Client: A glutamate on one helix of my target, a MafI family immunity protein, sits against a run of basic residues in my nanobody.

The target is: MINQRIYDFGRKFSGRLENSVIDGALNYIDYGESALAFEILCDHLLEHDVVLDSKEYDEIMELISHLGLDPERPPFIHLADLRI

The starting nanobody is: DVQLVESGGGLVQAGGSLRLSCAASGFTFSSYNMYWGRQAPGKGREWVSGIRRKRNRTAYAKSVKGRFTISRDNAKNTLYLQMNNLKPEDTALYYCARYDFEIRGPDYWGQGTQVTVSS

Here is the predicted structure of the unmutated complex.
């Protein structure tokens, strides 16, 4: 369930991130490293200055919570800078 | 060899200011995100502030936001932390750290510089 949400969310960035970049992050899900996969994906959003709409930002915050990650630590704390 | 050497700590009265420096060597400084952390006596390490390599995006822990300013000078391989309006609860060993994405945290950090804020 959470793994499919991360997968589906990462695929939304096709066209805004190169597919090889998305694939590299999402591949960690297959190794049981879903939190790492998500963290890598977020780091790529920052490195490529991908603009996030409010729905995308809310999904990120929900995924952070479900994964037990801290939204006030890097890389997540920087993501507010990417909002419209 | 990766080295991070902090300086600029000391004893200061509450309300005062200090500027910390972290001299980096042994790696391409401009290619890394960098952090300041601190450790107060009897407490765990606390992330204080970070600055990314790209666009110099900055972020701060809630306890220091508005009072501390992180910056970097890539030409001098130096990270800075300007600390204003210091409080006794800011008393800690302050260290800089290099972020490593694969371990999701610092892979190298310095010995630290002591900051003591008297009431």
């Amino acid at each position: 369930m959470i793994n499919q949400r991360i997968y589906d969310f990462g695929r939304k960035f096709s066209g805004r991130l190169e597919n090889s970049v998305i694939d590299g992050a999402l591949n960690y899900i297959d190794y049981g490293e879903s939190a790492l996969a998500f963290e890598i994906l977020c780091d790529h959003l920052l490195e490529h200055d991908v603009v996030l709409d409010s729905k995308e930002y809310d999904e990120i915050m929900e995924l952070i919570s479900h994964l037990g990650l801290d939204p006030e630590r890097p890389p997540f704390i920087h993501l507010a800078d990417l909002r419209i | 060899d990766v080295q991070l050497v902090e300086s600029g700590g000391g004893l200061v009265q509450a309300g005062g200011s200090l500027r910390l420096s972290c001299a980096a060597s042994g790696f391409t400084f401009s290619s890394y995100n960098m952090y300041w952390g601190r450790q107060a006596p009897g407490k765990g390490r606390e992330w204080v502030s970070g600055i990314r390599r790209k666009r110099n995006r900055t972020a701060y822990a809630k306890s220091v936001k508005g009072r501390f300013t992180i910056s970097r000078d890539n030409a001098k391989n130096t990270l800075y932390l300007q600390m204003n309006n210091l409080k006794p609860e800011d008393t800690a060993l302050y260290y800089c750290a290099r972020y490593d994405f694969e371990i999701r945290g610092p892979d190298y950090w310095g010995q630290g510089t002591q900051v003591t804020v008297s009431s």

Consultant: That is target Glu47, numbering each chain sequentially rather than by an antibody scheme. With Glu39, Asp43, Asp49 and Asp81, it forms an acidic surface facing the binder's CDR2 and CDR3 loops. All structures and binding changes here are computed by a model, not measured. Each trial is compared with the parent sequence, the best design so far.

Client: The first trial combines N33R, T58S and R104M in the binder. Asn33 grazes target Asp43, Thr58 grazes His78, and Arg104 lies against Leu36 and forms a salt bridge with Glu39.

Consultant: Predicted affinity decreases sharply, and no reliable pose emerges. Losing the Glu39 charge pair is a plausible cause, but the substitutions cannot be judged separately.

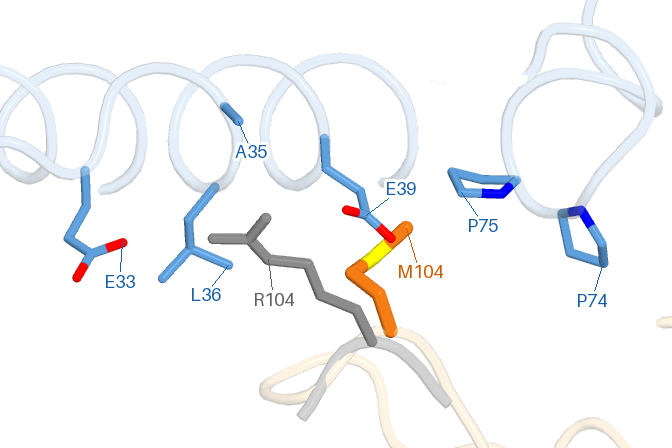
R104M overlaid on the parent pose near target Leu36, Glu39 and Pro74, with the old side chain gray, the new one orange and target residues blue. In every panel, a dashed line is a polar contact in that particular model; the text follows the consensus of the predictions, so the two can differ.

Client: What about R55Y, T58Q and F101K? Binder Arg55 pairs with target Asp49, Thr58 skims His78, and Phe101 rests on Glu39, Ile40 and Asp43.

Consultant: The combination is predicted to boost binding and becomes the parent sequence. Tyr55 leans on Asp49 without the salt bridge, Gln58 still only skims His78, and Lys101 touches Ile40 and pairs with Asp43. That new charge pair may help, though no single substitution can take the credit.

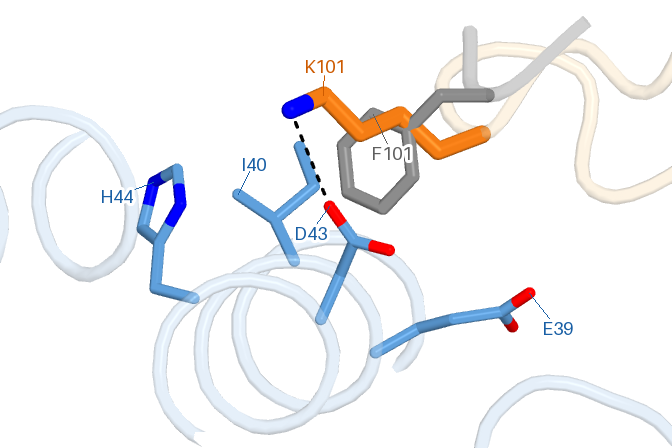
F101K beside target Glu39, Ile40, Asp43 and His44.

Client: Next come Y55K, R57K and Q58S. Binder Tyr55 contacts target Asp49, Arg57 bridges Asp49 and Asp81, and Gln58 brushes His78.

Consultant: This is a large predicted loss, with no dependable placement of the binder. Lysine may be unable to span the aspartates as arginine's broad guanidinium group does, but the other substitutions could also be responsible.

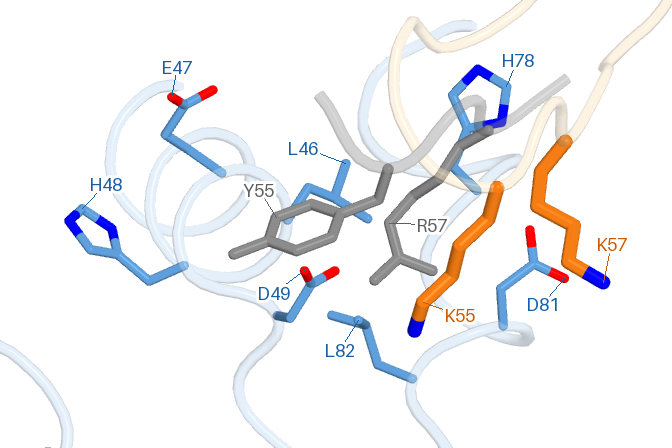
R57K and Y55K near target Leu46, Asp49, His78 and Asp81.

Client: And K54G alone? Binder Lys54 lies against target Glu47 and hydrogen-bonds to its backbone.

Consultant: It is predicted to diminish binding greatly, and the complex becomes uncertain. Glycine removes the side chain and makes the backbone more flexible, either of which could unsettle CDR2.

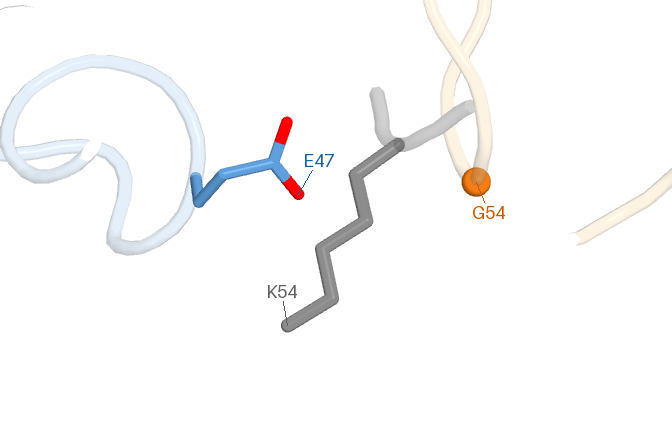
K54G next to target Glu47.

Client: How does K54S fare, replacing the same lysine against target Glu47?

Consultant: Predicted affinity again decreases steeply, without a trustworthy pose. Since serine is less flexible than glycine, the common cause is more likely the loss of lysine's length or positive charge.

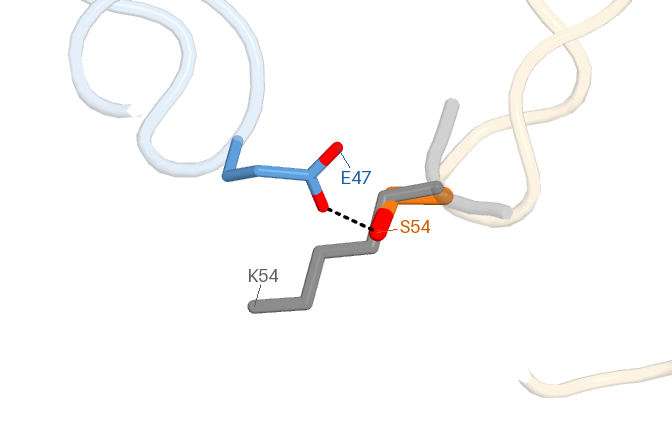
K54S next to target Glu47.

Client: K101I replaces the binder lysine that touches target Ile40 and forms a salt bridge with Asp43. What happens?

Consultant: Predicted affinity increases, and Ile101 joins the parent sequence. The pose shifts, seating the isoleucine against Asp43, His44 and Glu47. Binder Asn33 gains a hydrogen bond to target Glu47, Lys54 pairs with Asp49, and Arg57 reaches Leu46. Meanwhile, binder Trp47, Arg52 and Tyr55 lose their packing against target Ile77, His78 and Asp49, respectively. A branched hydrophobic side chain seems to allow a fit worth more than the salt bridge it replaces.

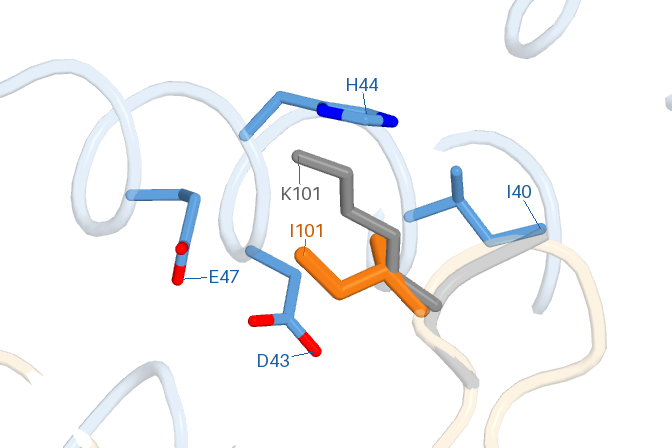
K101I by target Ile40, Asp43, His44 and Glu47, with the old binder overlaid on the new pose.

Client: Then E102D? Binder Glu102 hydrogen-bonds to target His44 and, through its own backbone, to Tyr28.

Consultant: This is predicted to be advantageous and is carried forward. Asp102 keeps those bonds, while binder Tyr99 loses its packing against target Asp43. The shorter side chain may give up less freedom on binding, but the contacts alone don't explain the gain.

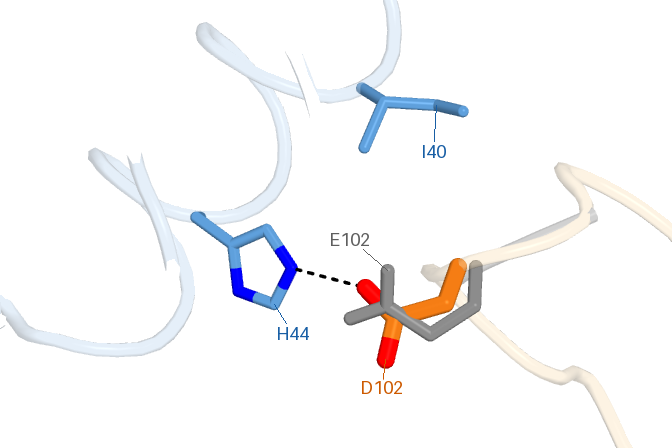
E102D near target Ile40 and His44.

Client: Consider R53K, Y55L and Y99F. Binder Arg53 forms a salt bridge with target Glu47, Tyr55 now hardly reaches Asp49, and Tyr99 hydrogen-bonds to Asp43.

Consultant: Together they are predicted to be severely damaging, leaving no convincing pose. Lysine changes the geometry of a salt bridge, and phenylalanine lacks tyrosine's hydroxyl. Either might matter, and a contribution from the leucine cannot be excluded.

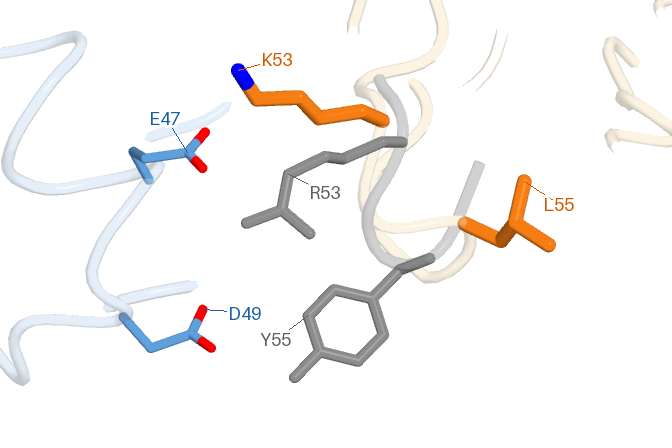
R53K and Y55L beside target Glu47 and Asp49.

Client: What does R52T do? Binder Arg52 pairs with target Asp43 and Glu47 while resting on Leu46.

Consultant: It brings a heavy predicted loss, and the binder has no well-defined position. Threonine is short and neutral, so it presumably cannot link these acids, which lie a helical turn apart.

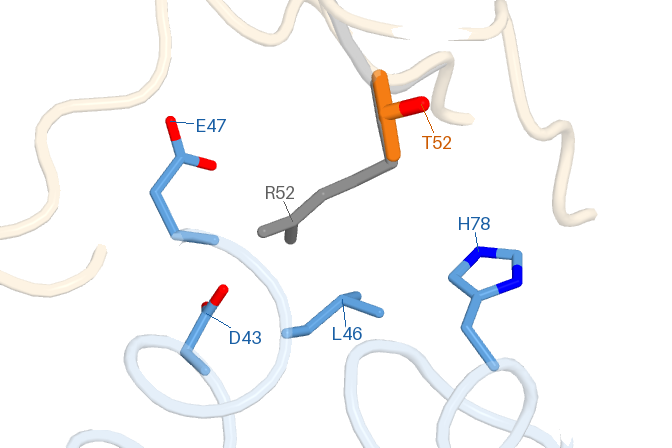
R52T overlaid on the parent pose near target Asp43, Leu46, Glu47 and His78.

Client: And R53G next door? Binder Arg53 lies along target Glu47 and pairs with its charge.

Consultant: Predicted affinity decreases markedly, with no reliable complex to inspect. Arg52 apparently cannot compensate, although it also reaches Glu47 in the parent sequence. Added loop flexibility may contribute too.

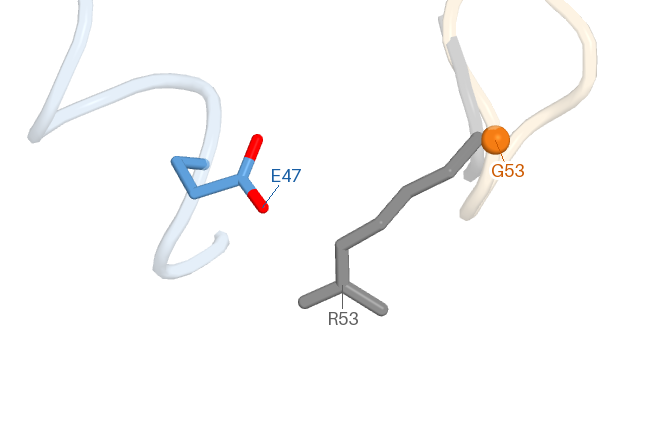
R53G overlaid on the parent pose beside target Glu47.

Client: In CDR3, what about R104E? Binder Arg104 now rests on target Leu36, bridges Glu39 and Asp43, and hydrogen-bonds to the backbone of Pro74.

Consultant: The charge reversal is predicted to diminish binding strongly. Glu104 fits against Leu36, Glu39, Ile40 and Asp43, but the salt bridges are gone, and its closeness to Asp43 probably causes repulsion. Elsewhere, the contacts gained with K101I disappear, while binder Trp47 and Ala59 meet target Ile77 and Arg57 pairs with Asp49.

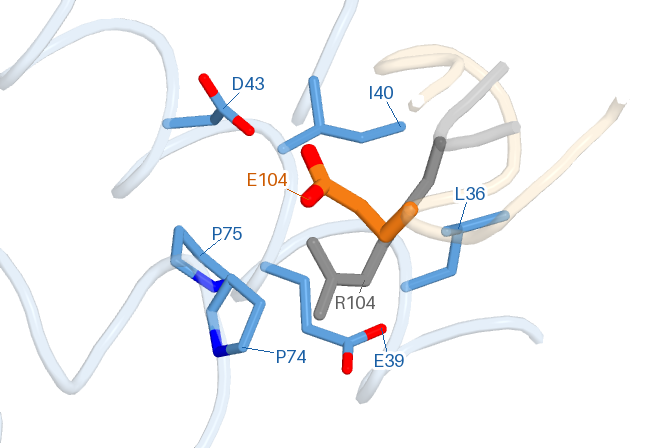
R104E among target Leu36, Glu39, Asp43 and Pro74.

Client: R104K puts a different positive group where arginine meets target Glu39, Asp43 and Pro74. How does it compare?

Consultant: It too is a large predicted loss. Lys104 touches Leu36 and Glu39 but makes neither the salt bridges nor the backbone bond. Other contacts rearrange much as with glutamate, and binder Lys54 also loses its bond to the target's Glu47 backbone. Charge alone seems insufficient here without arginine's reach and forked hydrogen-bonding tip.

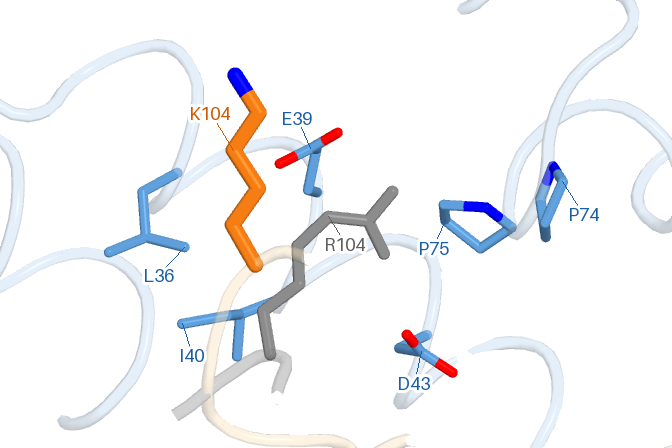
R104K among target Leu36, Glu39, Asp43 and Pro74.

Client: And R104G, which takes the side chain away from those same target residues?

Consultant: Predicted affinity decreases, though less drastically. Gly104 only grazes Leu36 and Ile40. Binder Arg52 gains a hydrogen bond to the target's Asp43 backbone, as Tyr55 does to Asp49, while Asn33 lets go of Glu47 and Arg57 of Leu46. The new bonds may cushion the loss, so an ill-fitting side chain could cost more than an absent one.

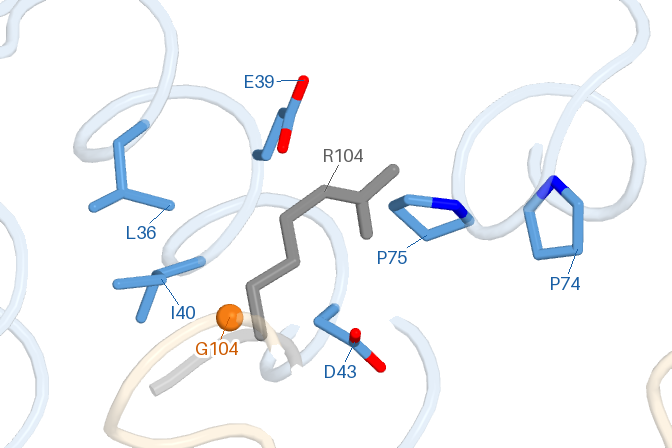
R104G near target Leu36, Glu39, Ile40 and Asp43.

Client: Another trial combines Y55W, D102E and R104S. Binder Tyr55 skims target Asp49, Asp102 bonds to Tyr28 and His44, and Arg104 engages Leu36, Glu39, Asp43 and Pro74.

Consultant: The set is predicted to be highly damaging. Trp55 hydrogen-bonds to Asp49, Glu102 keeps His44 but loses Tyr28, and Ser104 touches Glu39 and Ile40 and hydrogen-bonds to Asp43. Contacts also shift around binder Asn33, Trp47 and Arg57. The single substitutions suggest that losing Arg104 and reverting position 102 both hurt, while tryptophan's effect is unresolved.

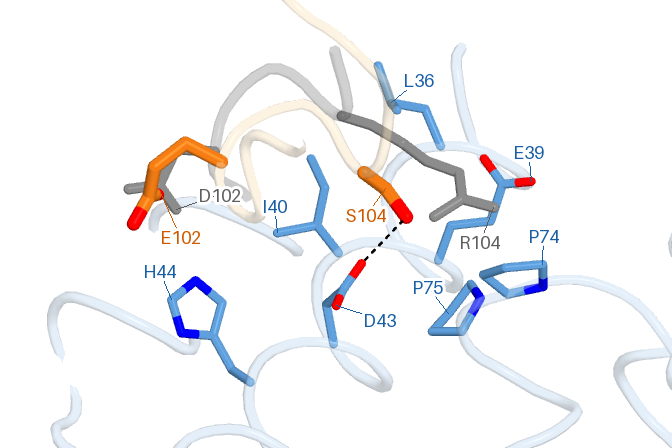
R104S and D102E near target Glu39, Ile40, Asp43 and His44.

Client: What of I103L? Binder Ile103 makes only glancing contact with target Tyr28.

Consultant: It is predicted to diminish binding. Leu103 has no consistent target contact, so the interface offers little explanation. Isoleucine's branching near the backbone might help shape CDR3.

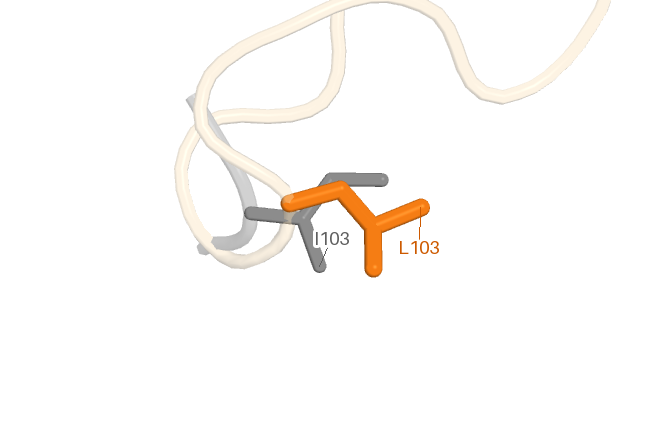
I103L, with the old binder overlaid on the new pose and no target residue close enough to draw.

Client: And N33K in CDR1? Binder Asn33 hydrogen-bonds to target Glu47.

Consultant: A steep predicted loss follows, with no credible pose. A long cation may crowd the arginines already around Glu47. That would also fit the trial containing N33R, although other substitutions accompany it there.

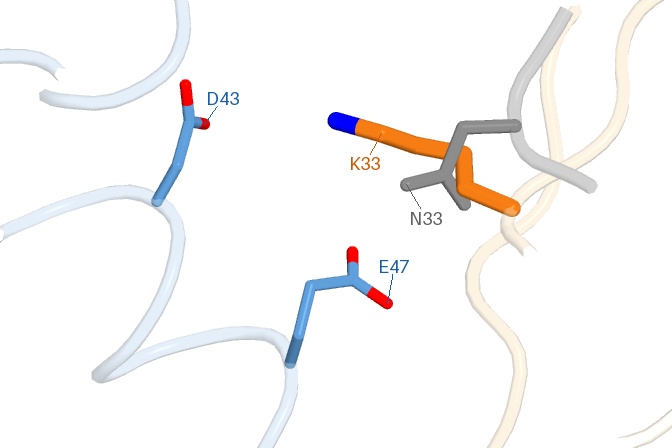
N33K near target Asp43 and Glu47.

Client: Which design comes out best overall?

Consultant: The parent sequence established by E102D, whose predicted binding is far better than the start's. Relative to the start, it carries R55Y, T58Q, F101I and E102D.

Its sequence is: DVQLVESGGGLVQAGGSLRLSCAASGFTFSSYNMYWGRQAPGKGREWVSGIRRKYNRQAYAKSVKGRFTISRDNAKNTLYLQMNNLKPEDTALYYCARYDIDIRGPDYWGQGTQVTVSS

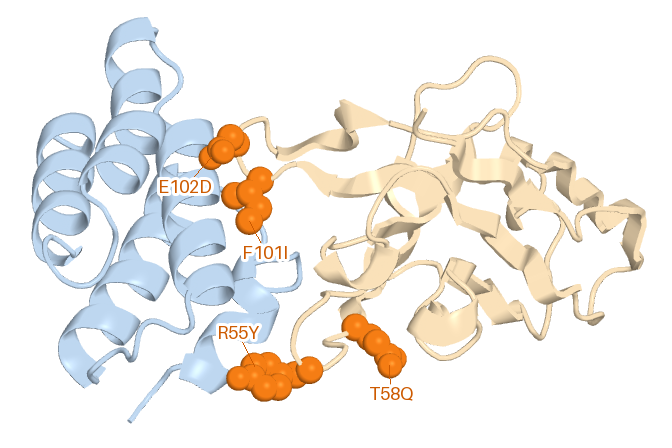
The whole final complex, with the target pale blue, the binder pale orange and side chains that differ from the start as orange spheres.

Client: So what does this target want from a binder?

Consultant: The predictions favor precisely placed positive groups along its acidic surface. On the binder, that means arginine at 52 for target Asp43 and Glu47, arginine at 53 for Glu47, lysine at 54 for Asp49 and the Glu47 backbone, and arginine at 104 for Glu39, Asp43 and the Pro74 backbone. Binder Arg57 against target Asp81 and Tyr99 against Asp43 look worth keeping, though neither is varied alone.

Around those anchors, the model prefers compact side chains: hydrophobic isoleucine at 101 against the helix, aspartate at 102 for target His44, isoleucine at 103, and neutral asparagine at 33. Binder Trp47 and Ala59 cover target Pro74 but are untested. The predictions argue against shortening the basic residues at 52 to 54, putting an acid at 104, treating lysine as equivalent to arginine, or adding a positive charge at 33 simply because the target is acidic.